The starting design was a helical minibinder of 72 residues, set against a GreA/GreB family elongation factor from a Verrucomicrobiaceae bacterium. Every structure and outcome here was computed, and none was measured at the bench.

Target sequence: MKSQIVINRADRAHLESLLSGQIPPPLPDPDQQQLLGTLLAAATVVREGHTRELRHVGLHDRVTLVSPKDSRDFYKFSIVLPREADIDAEHISILTPLCLAVLGRACGQVVTWNIPSGVREMRIISIEKAGTLAAA

Starting design: MSEELKRLLKELVEEVKKVPPIRSEKEYRRVRARFMKKLTPERLALLSEEDWEIFDWMEEELEKKAIEEARQ

The predicted pose of the binder on its target:
Amino acid sequence: MKSQIVINRADRAHLESLLSGQIPPPLPDPDQQQLLGTLLAAATVVREGHTRELRHVGLHDRVTLVSPKDSRDFYKFSIVLPREADIDAEHISILTPLCLAVLGRACGQVVTWNIPSGVREMRIISIEKAGTLAAA
Amino acid sequence: MSEELKRLLKELVEEVKKVPPIRSEKEYRRVRARFMKKLTPERLALLSEEDWEIFDWMEEELEKKAIEEARQ
């Protein structure tokens, strides 16, 4: 199950709404639509509160990535809906290549995504689940 | 990677093996949190590829203990 994409029912509904175009902009472009469709087709959907939910990146989770080659090369961000994006607060839209690469993936997984200079590679080392207390 | 971190991983593996069947999702969360508290982000950032395989094994083993109990 380590390599599986796992999302809960609420997150699946959000992704389907994005594909439907029945929500306010920003809406996915054709490439983002294809990535969302691939993700939805591959995902295992679990109920809220399922044990697997804890291990997998979900919407509104706070995620820490670290380069497998350099532990000082890290990035911490929250994955959010497009309309909630705020780069200054490290709230990154679910439609970005970064978020599409991590959504539904587990701690320990190495993910890759395209950037203008090539392919970025990072490992998911920490997931702070939305609605649970990171401090407690 | 430090000898202290390697020793910690070995200790955690033995502790995971000793975890009794987990009977609820709430209990699973508490047990898992106990192990994850010792594996701080700073420590996780330092794990080698081999160590991440050990981490994966521990996560899978804890889930198995919960899944096995749920079938009873």

Helix 2 of the binder rested on target G49, T51 and L54, and helix 3 placed L44 and A45 against target I125 and V66. From helix 4, W52 lay across target G108, R123 and I125, while E49 paired with target R123. Further along, binder E59, E60 and E63 formed salt bridges with target R55.

Round 1 mutated the binder with E59->L/E63->P, which ranked far below the start. The prediction could not place the variant reliably. Both mutations removed acidic partners of target R55, and proline may also have disrupted helix 4. The start remained the working design.

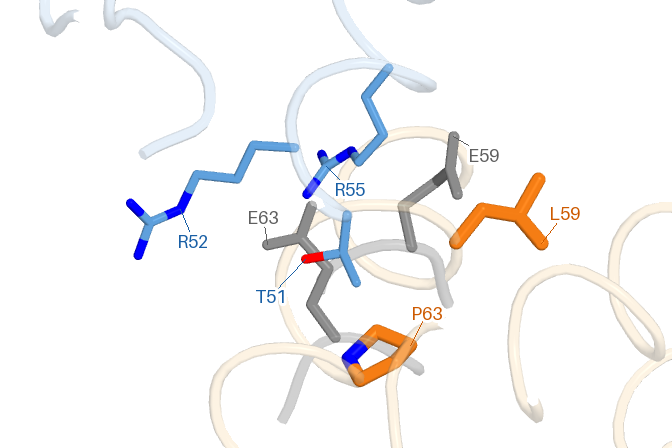
E59->L/E63->P laid onto the earlier pose near target T51, R52 and R55, with old side chains gray, new ones orange and target residues blue. The close-ups each come from a single predicted structure, whose polar contacts are dashed; only those that persist from model to model count as bonds in the text.

In round 2, E25->V/E60->D ranked higher and became the working design. In helix 2, E25 had leaned on target T51, whereas valine only grazed target G49. The shorter D60 kept the salt bridge to target R55. These contacts did not explain the gain, and neither mutation could be credited alone.

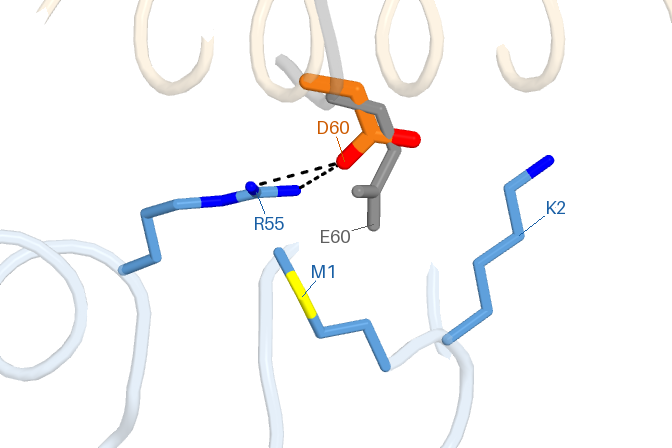
E60->D with target M1, K2 and R55.

Round 3, Y28->F/E59->D, came out far behind the working design. Without the hydroxyl, F28 still lay against target T51 and L54. Binder E59 by now only rested against target R55, and aspartate added a salt bridge to that contact. Nothing in these contacts accounted for the drop.

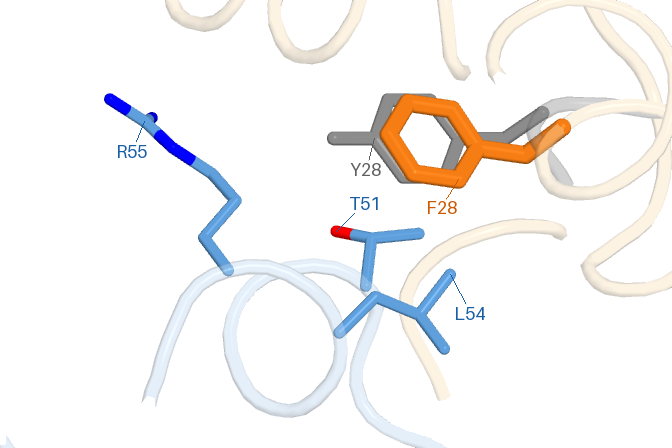
Y28->F with target T51, L54 and R55.

R29->M/E49->Y/E63->D/Q72->I ranked far worse in round 4. M29 stayed on target L54 and reached target T132, but Y49 gave up the salt bridge to target R123. D63 exchanged salt bridges with target R52 and R55 for a hydrogen bond to target T51, and the terminal I72 lost a backbone hydrogen bond to target R47. Binder W52 and E59 also came away from target C107 and R55, respectively. Lost charge pairing was a plausible cause.

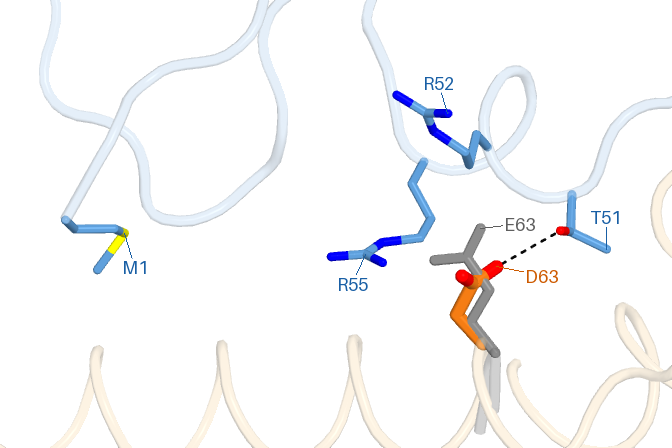
E63->D with target M1, T51, R52 and R55.

Round 5 tried L44->M/A70->D, which ranked about level with the working design and was not kept. Methionine only brushed target I125, where leucine had packed, and loop residue 70 lost its faint touch on target T51. Elsewhere, binder P41 met target S126 and E59 regained its salt bridge to target R55, while A45 left target V66 and Q72 left target R47. The gains and losses may have cancelled.

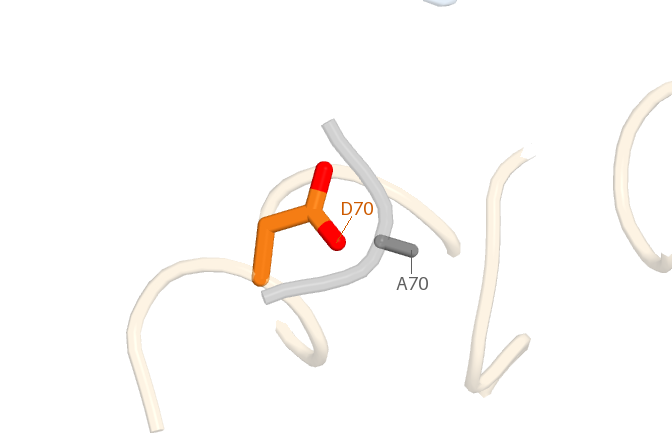
A70->D, with the old binder laid onto the new pose and no target residue near enough to draw.

In round 6, V25->T/E59->R scored far below the working design, with no dependable binding mode. V25 had hardly reached the target, whereas E59 had sat against target R55. Repulsion between the arginines was the likelier explanation, although the mutations were not separated.

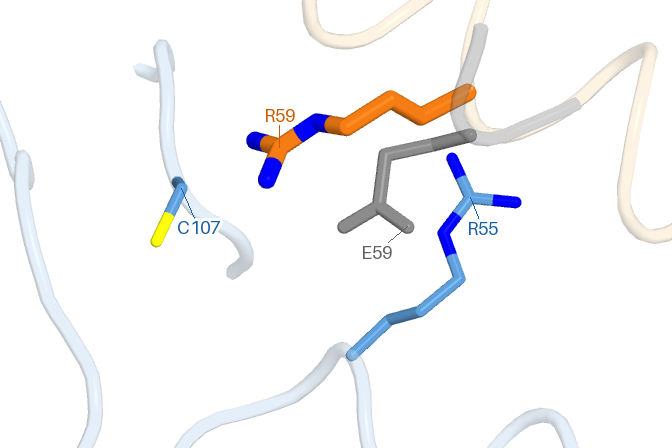
E59->R laid onto the earlier pose, with target R55 and C107.

Round 7, R32->E/R71->V, ranked far lower. Binder R32 had skimmed target L54 and R55, and R71 had skimmed target R47, H50 and T51. Neither replacement held a steady contact, and Q72 lost its backbone hydrogen bond to target R47. The arginines may have helped position helix 2 and the tail more than their light contacts suggested.

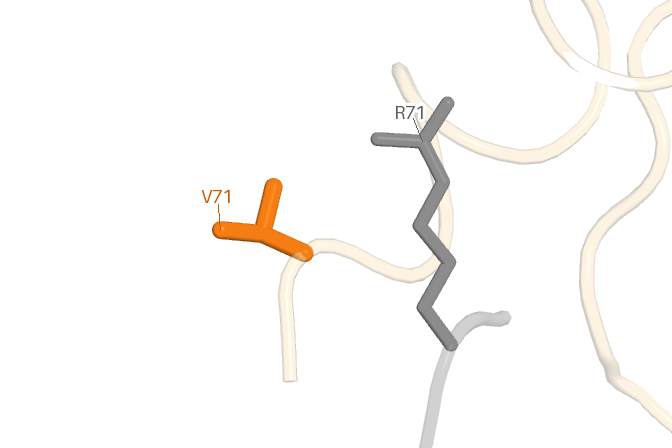
R71->V, with the old binder laid onto the new pose and no target residue within drawing range.

P41->E/F55->Y came out ahead in round 8 and was carried forward. In helix 3, proline had only brushed target I125 and S126. Glutamate packed against and hydrogen-bonded to target T64 and S126, and formed a salt bridge with target K76, despite the nearby negative charge of target E128. Binder Y55 sat on target C107 as phenylalanine had, while W52 lost its contact there. The new polar network was the more visible reason for the gain, but tyrosine may have contributed.

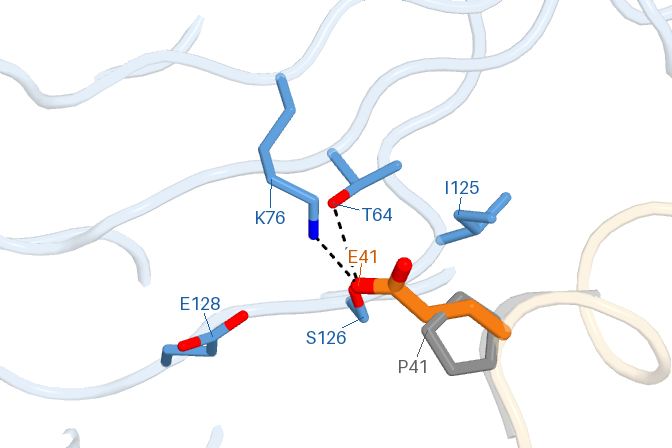
P41->E with target T64, K76, S126 and E128.

Round 9, E41->P/E63->S, ranked far worse than the new working design. Restoring proline erased the links to target T64, K76 and S126. Serine, short and neutral, lost the salt bridge to target R55 and barely reached that arginine or target T51. Polar contacts thus disappeared from separate patches at once, which probably explained the fall.

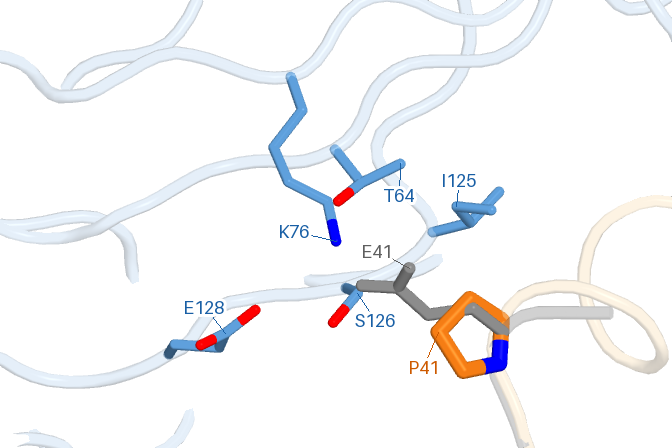
E41->P with target T64, K76, I125 and S126.

In round 10, L44->Y/D56->I came out far behind. Tyrosine still lay on target I125, but its bulk may have shifted helix 3, since E41 lost target S126 and A45 lost target V66. In helix 4, D56 had touched target M1 and paired with target R55, and isoleucine kept neither interaction. W52 regained target C107, evidently without making up the difference.

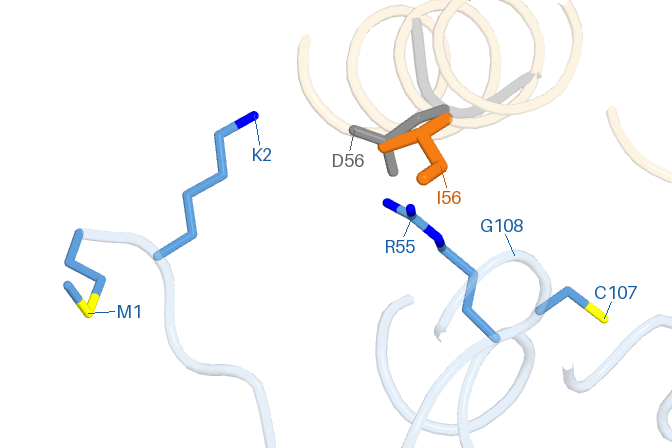
D56->I with target M1, R55 and C107.

Round 11 brought E49->W/W52->F, which ranked far lower and left the binder's placement uncertain. Both original residues had engaged target R123, E49 by charge and W52 by packing that extended to target G108 and I125. Removing the acid while shrinking the ring probably undermined that patch.

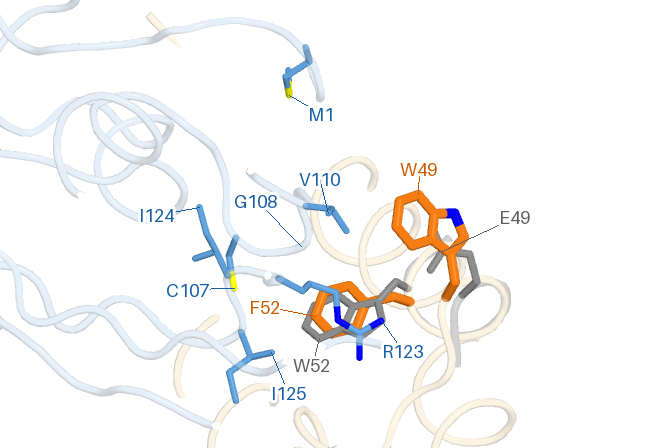
E49->W/W52->F with target C107, G108, R123 and I125.

In round 12, Y28->F/D56->E/E59->D/I67->P scored above the working design and replaced it. F28 kept target T51 and L54. E56 gave up target M1 and the salt bridge to target R55, while D59 gained a bridge to that arginine. P67, in the loop after helix 4, made no steady target contact, like the isoleucine before it. Elsewhere, W52 recovered target C107, and E63 added packing on target T51 and a salt bridge with target R52.

Y28->F/E59->D had ranked far worse in round 3, so the effect of that pair appeared to depend on its surroundings. E56 may have rearranged the acids around target R55, P67 may have redirected the tail, or the round 8 mutations may have mattered.

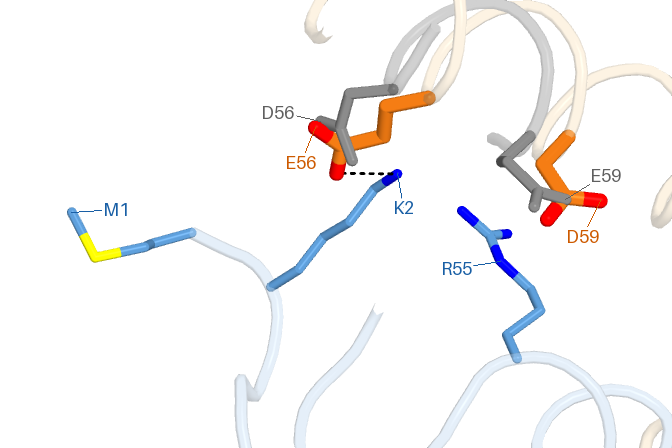
D56->E/E59->D with target M1, K2 and R55.

Round 13, W52->Y/E63->F, ranked far worse, and no convincing complex emerged. Tryptophan had spanned target C107, G108, R123 and I125, a surface that tyrosine may have been too small to cover. Phenylalanine could not replace the salt bridges from E63 to target R52 and R55. Either loss could have been responsible.

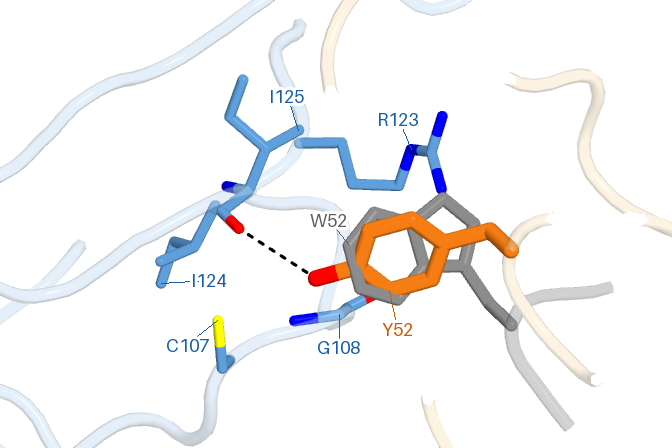
W52->Y with target C107, G108, R123 and I125.

R32->F/Q72->N scored below the working design in round 14. F32 kept target L54 and, along with F28, gained packing on target R55. The backbone hydrogen bond of residue 72 moved from target R47 to target H50. Meanwhile D60 lost its salt bridge to target R55 and E63 came off target T51, suggesting that aromatic packing on the arginine was a poor trade for charge pairing.

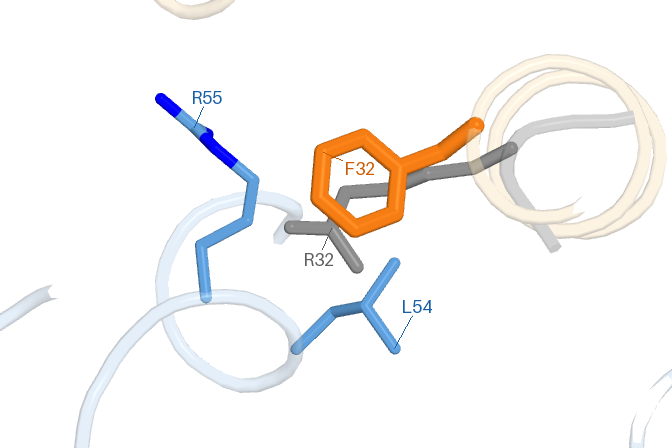
R32->F with target L54 and R55.

Round 15 restored starting residues with E41->P/D60->E and came out far behind. Proline again lost the network with target T64, K76 and S126, and the longer E60 only grazed target R55. E63 also lost its salt bridge to target R52. New backbone hydrogen bonds from A70 and Q72 to target T51 and H50 did not appear to compensate.

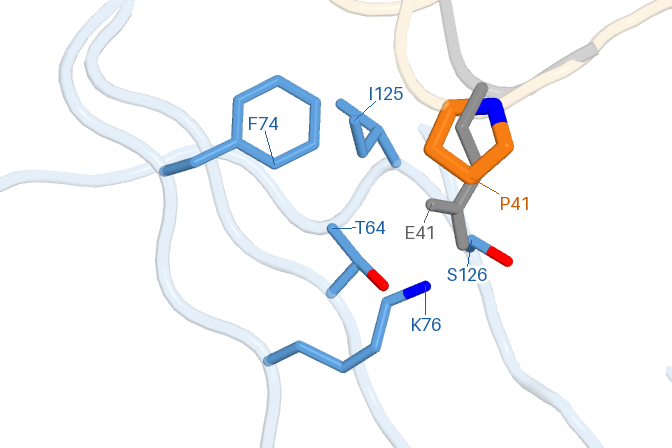
E41->P with target T64, F74, K76 and S126.

In round 16, A45->E/D59->E/D60->E/E63->A ranked far lower, with no reliable placement. E45 put a larger, charged side chain where alanine had met the hydrophobic target V66, and A63 removed a partner of target R52 and R55. The acids at 59 and 60, both previously paired with target R55, grew longer. Because the start had docked with glutamates there, the other mutations seemed likelier causes.

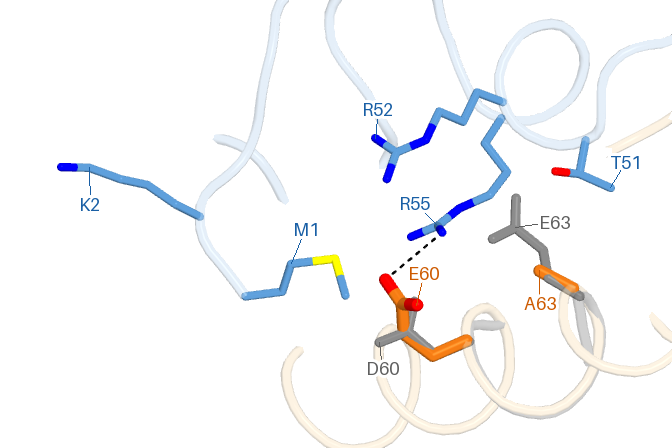
D60->E/E63->A with target T51, R52 and R55.

Round 17, L44->P/L46->G, scored far below the working design and gave no trustworthy pose. L44 had rested on target I125, while L46 had scarcely touched target S71. Proline and glycine both tend to destabilize helices, so helix 3 may have lost its shape along with its packing.

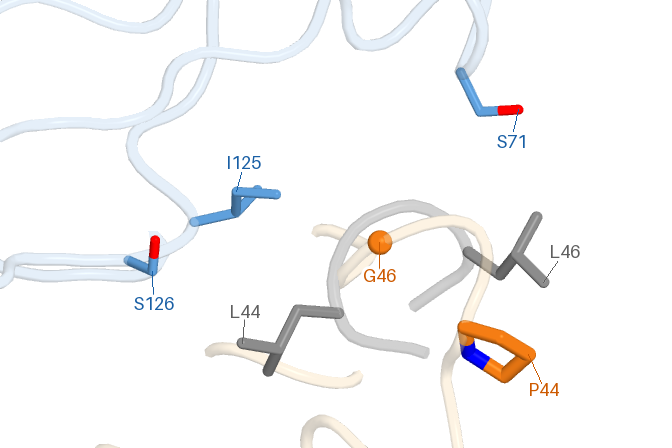
L44->P/L46->G laid onto the earlier pose, with target S71, I125 and S126.

R32->L/D59->S ranked lower in round 18. Leucine did not hold the contact that the longer arginine had made with target L54, and serine lost the salt bridge and most of the contact with target R55. Those losses presumably outweighed a new backbone hydrogen bond from Q72 to target H50.

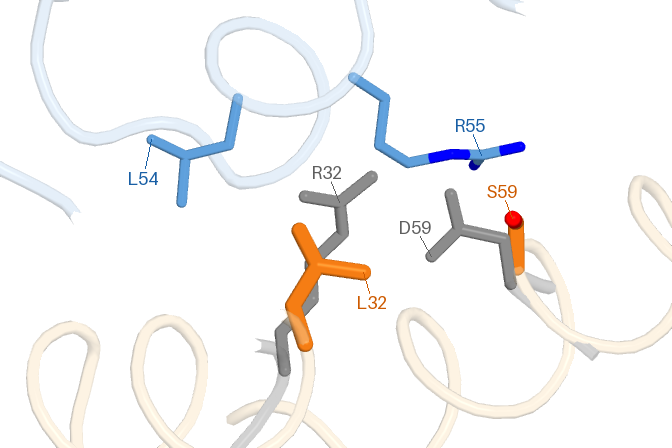
R32->L/D59->S with target L54 and R55.

In round 19, E41->D/E63->T came out behind in the prediction. Aspartate kept the salt bridge to target K76 and the hydrogen bond to target S126, but no longer reached target T64. Threonine stayed on target T51 and hydrogen-bonded to target R55, in place of salt bridges to target R52 and R55. In the tail, the backbone hydrogen bond to target H50 passed from binder R71 to Q72. Both shorter side chains seemed to do only part of glutamate's job.

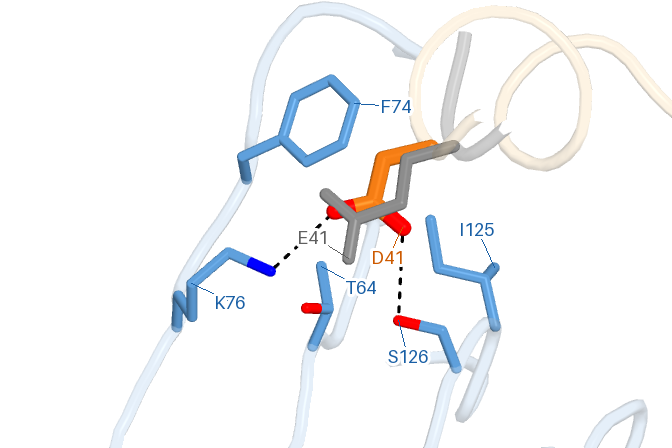
E41->D with target T64, K76 and S126.

The best design overall was the working design from round 12, which ranked far above the start and had a confidently predicted interface. It carried E25->V/Y28->F/P41->E/F55->Y/D56->E/E59->D/E60->D/I67->P.

Final design: MSEELKRLLKELVEEVKKVPPIRSVKEFRRVRARFMKKLTEERLALLSEEDWEIYEWMDDELEKKAPEEARQ

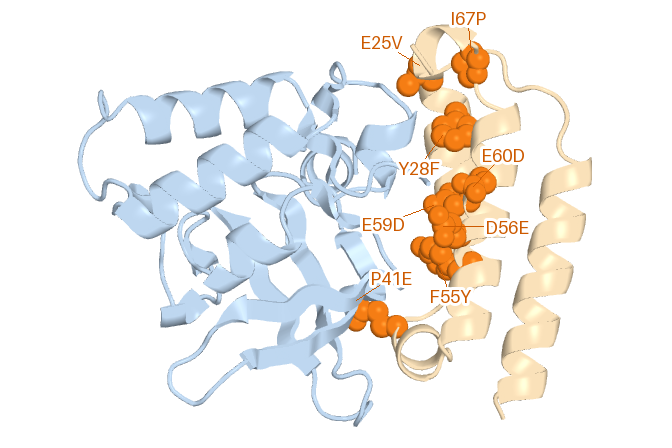
The final complex, with the target pale blue, the binder pale orange and side chains that differ from the start as orange spheres.

Since every round changed several residues, the preferences at single positions were inferences. The predictions favored an acidic face on helix 4, with D59, D60 and E63 around target R55 and E63 also reaching target R52. Every variant that replaced E63 ranked lower, even with aspartate, as did every variant without an acid at 59. They also favored glutamate at binder position 41, long enough to join target T64, K76 and S126.

For packing, the favored design placed the broad ring of W52 over target C107, G108, R123 and I125, flanked by E49 pairing with target R123 and an aromatic residue at 55 on target C107. It kept L44 on target I125, a small A45 on target V66, and an aromatic ring at 28 with R29 and R32 around target L54. Its tail met target R47, H50 and T51 through backbone hydrogen bonds. The predictions disfavored variants that neutralized or reversed the acids facing the target's arginines, shrank W52, replaced R32, or put proline and glycine in place of the leucines of helix 3.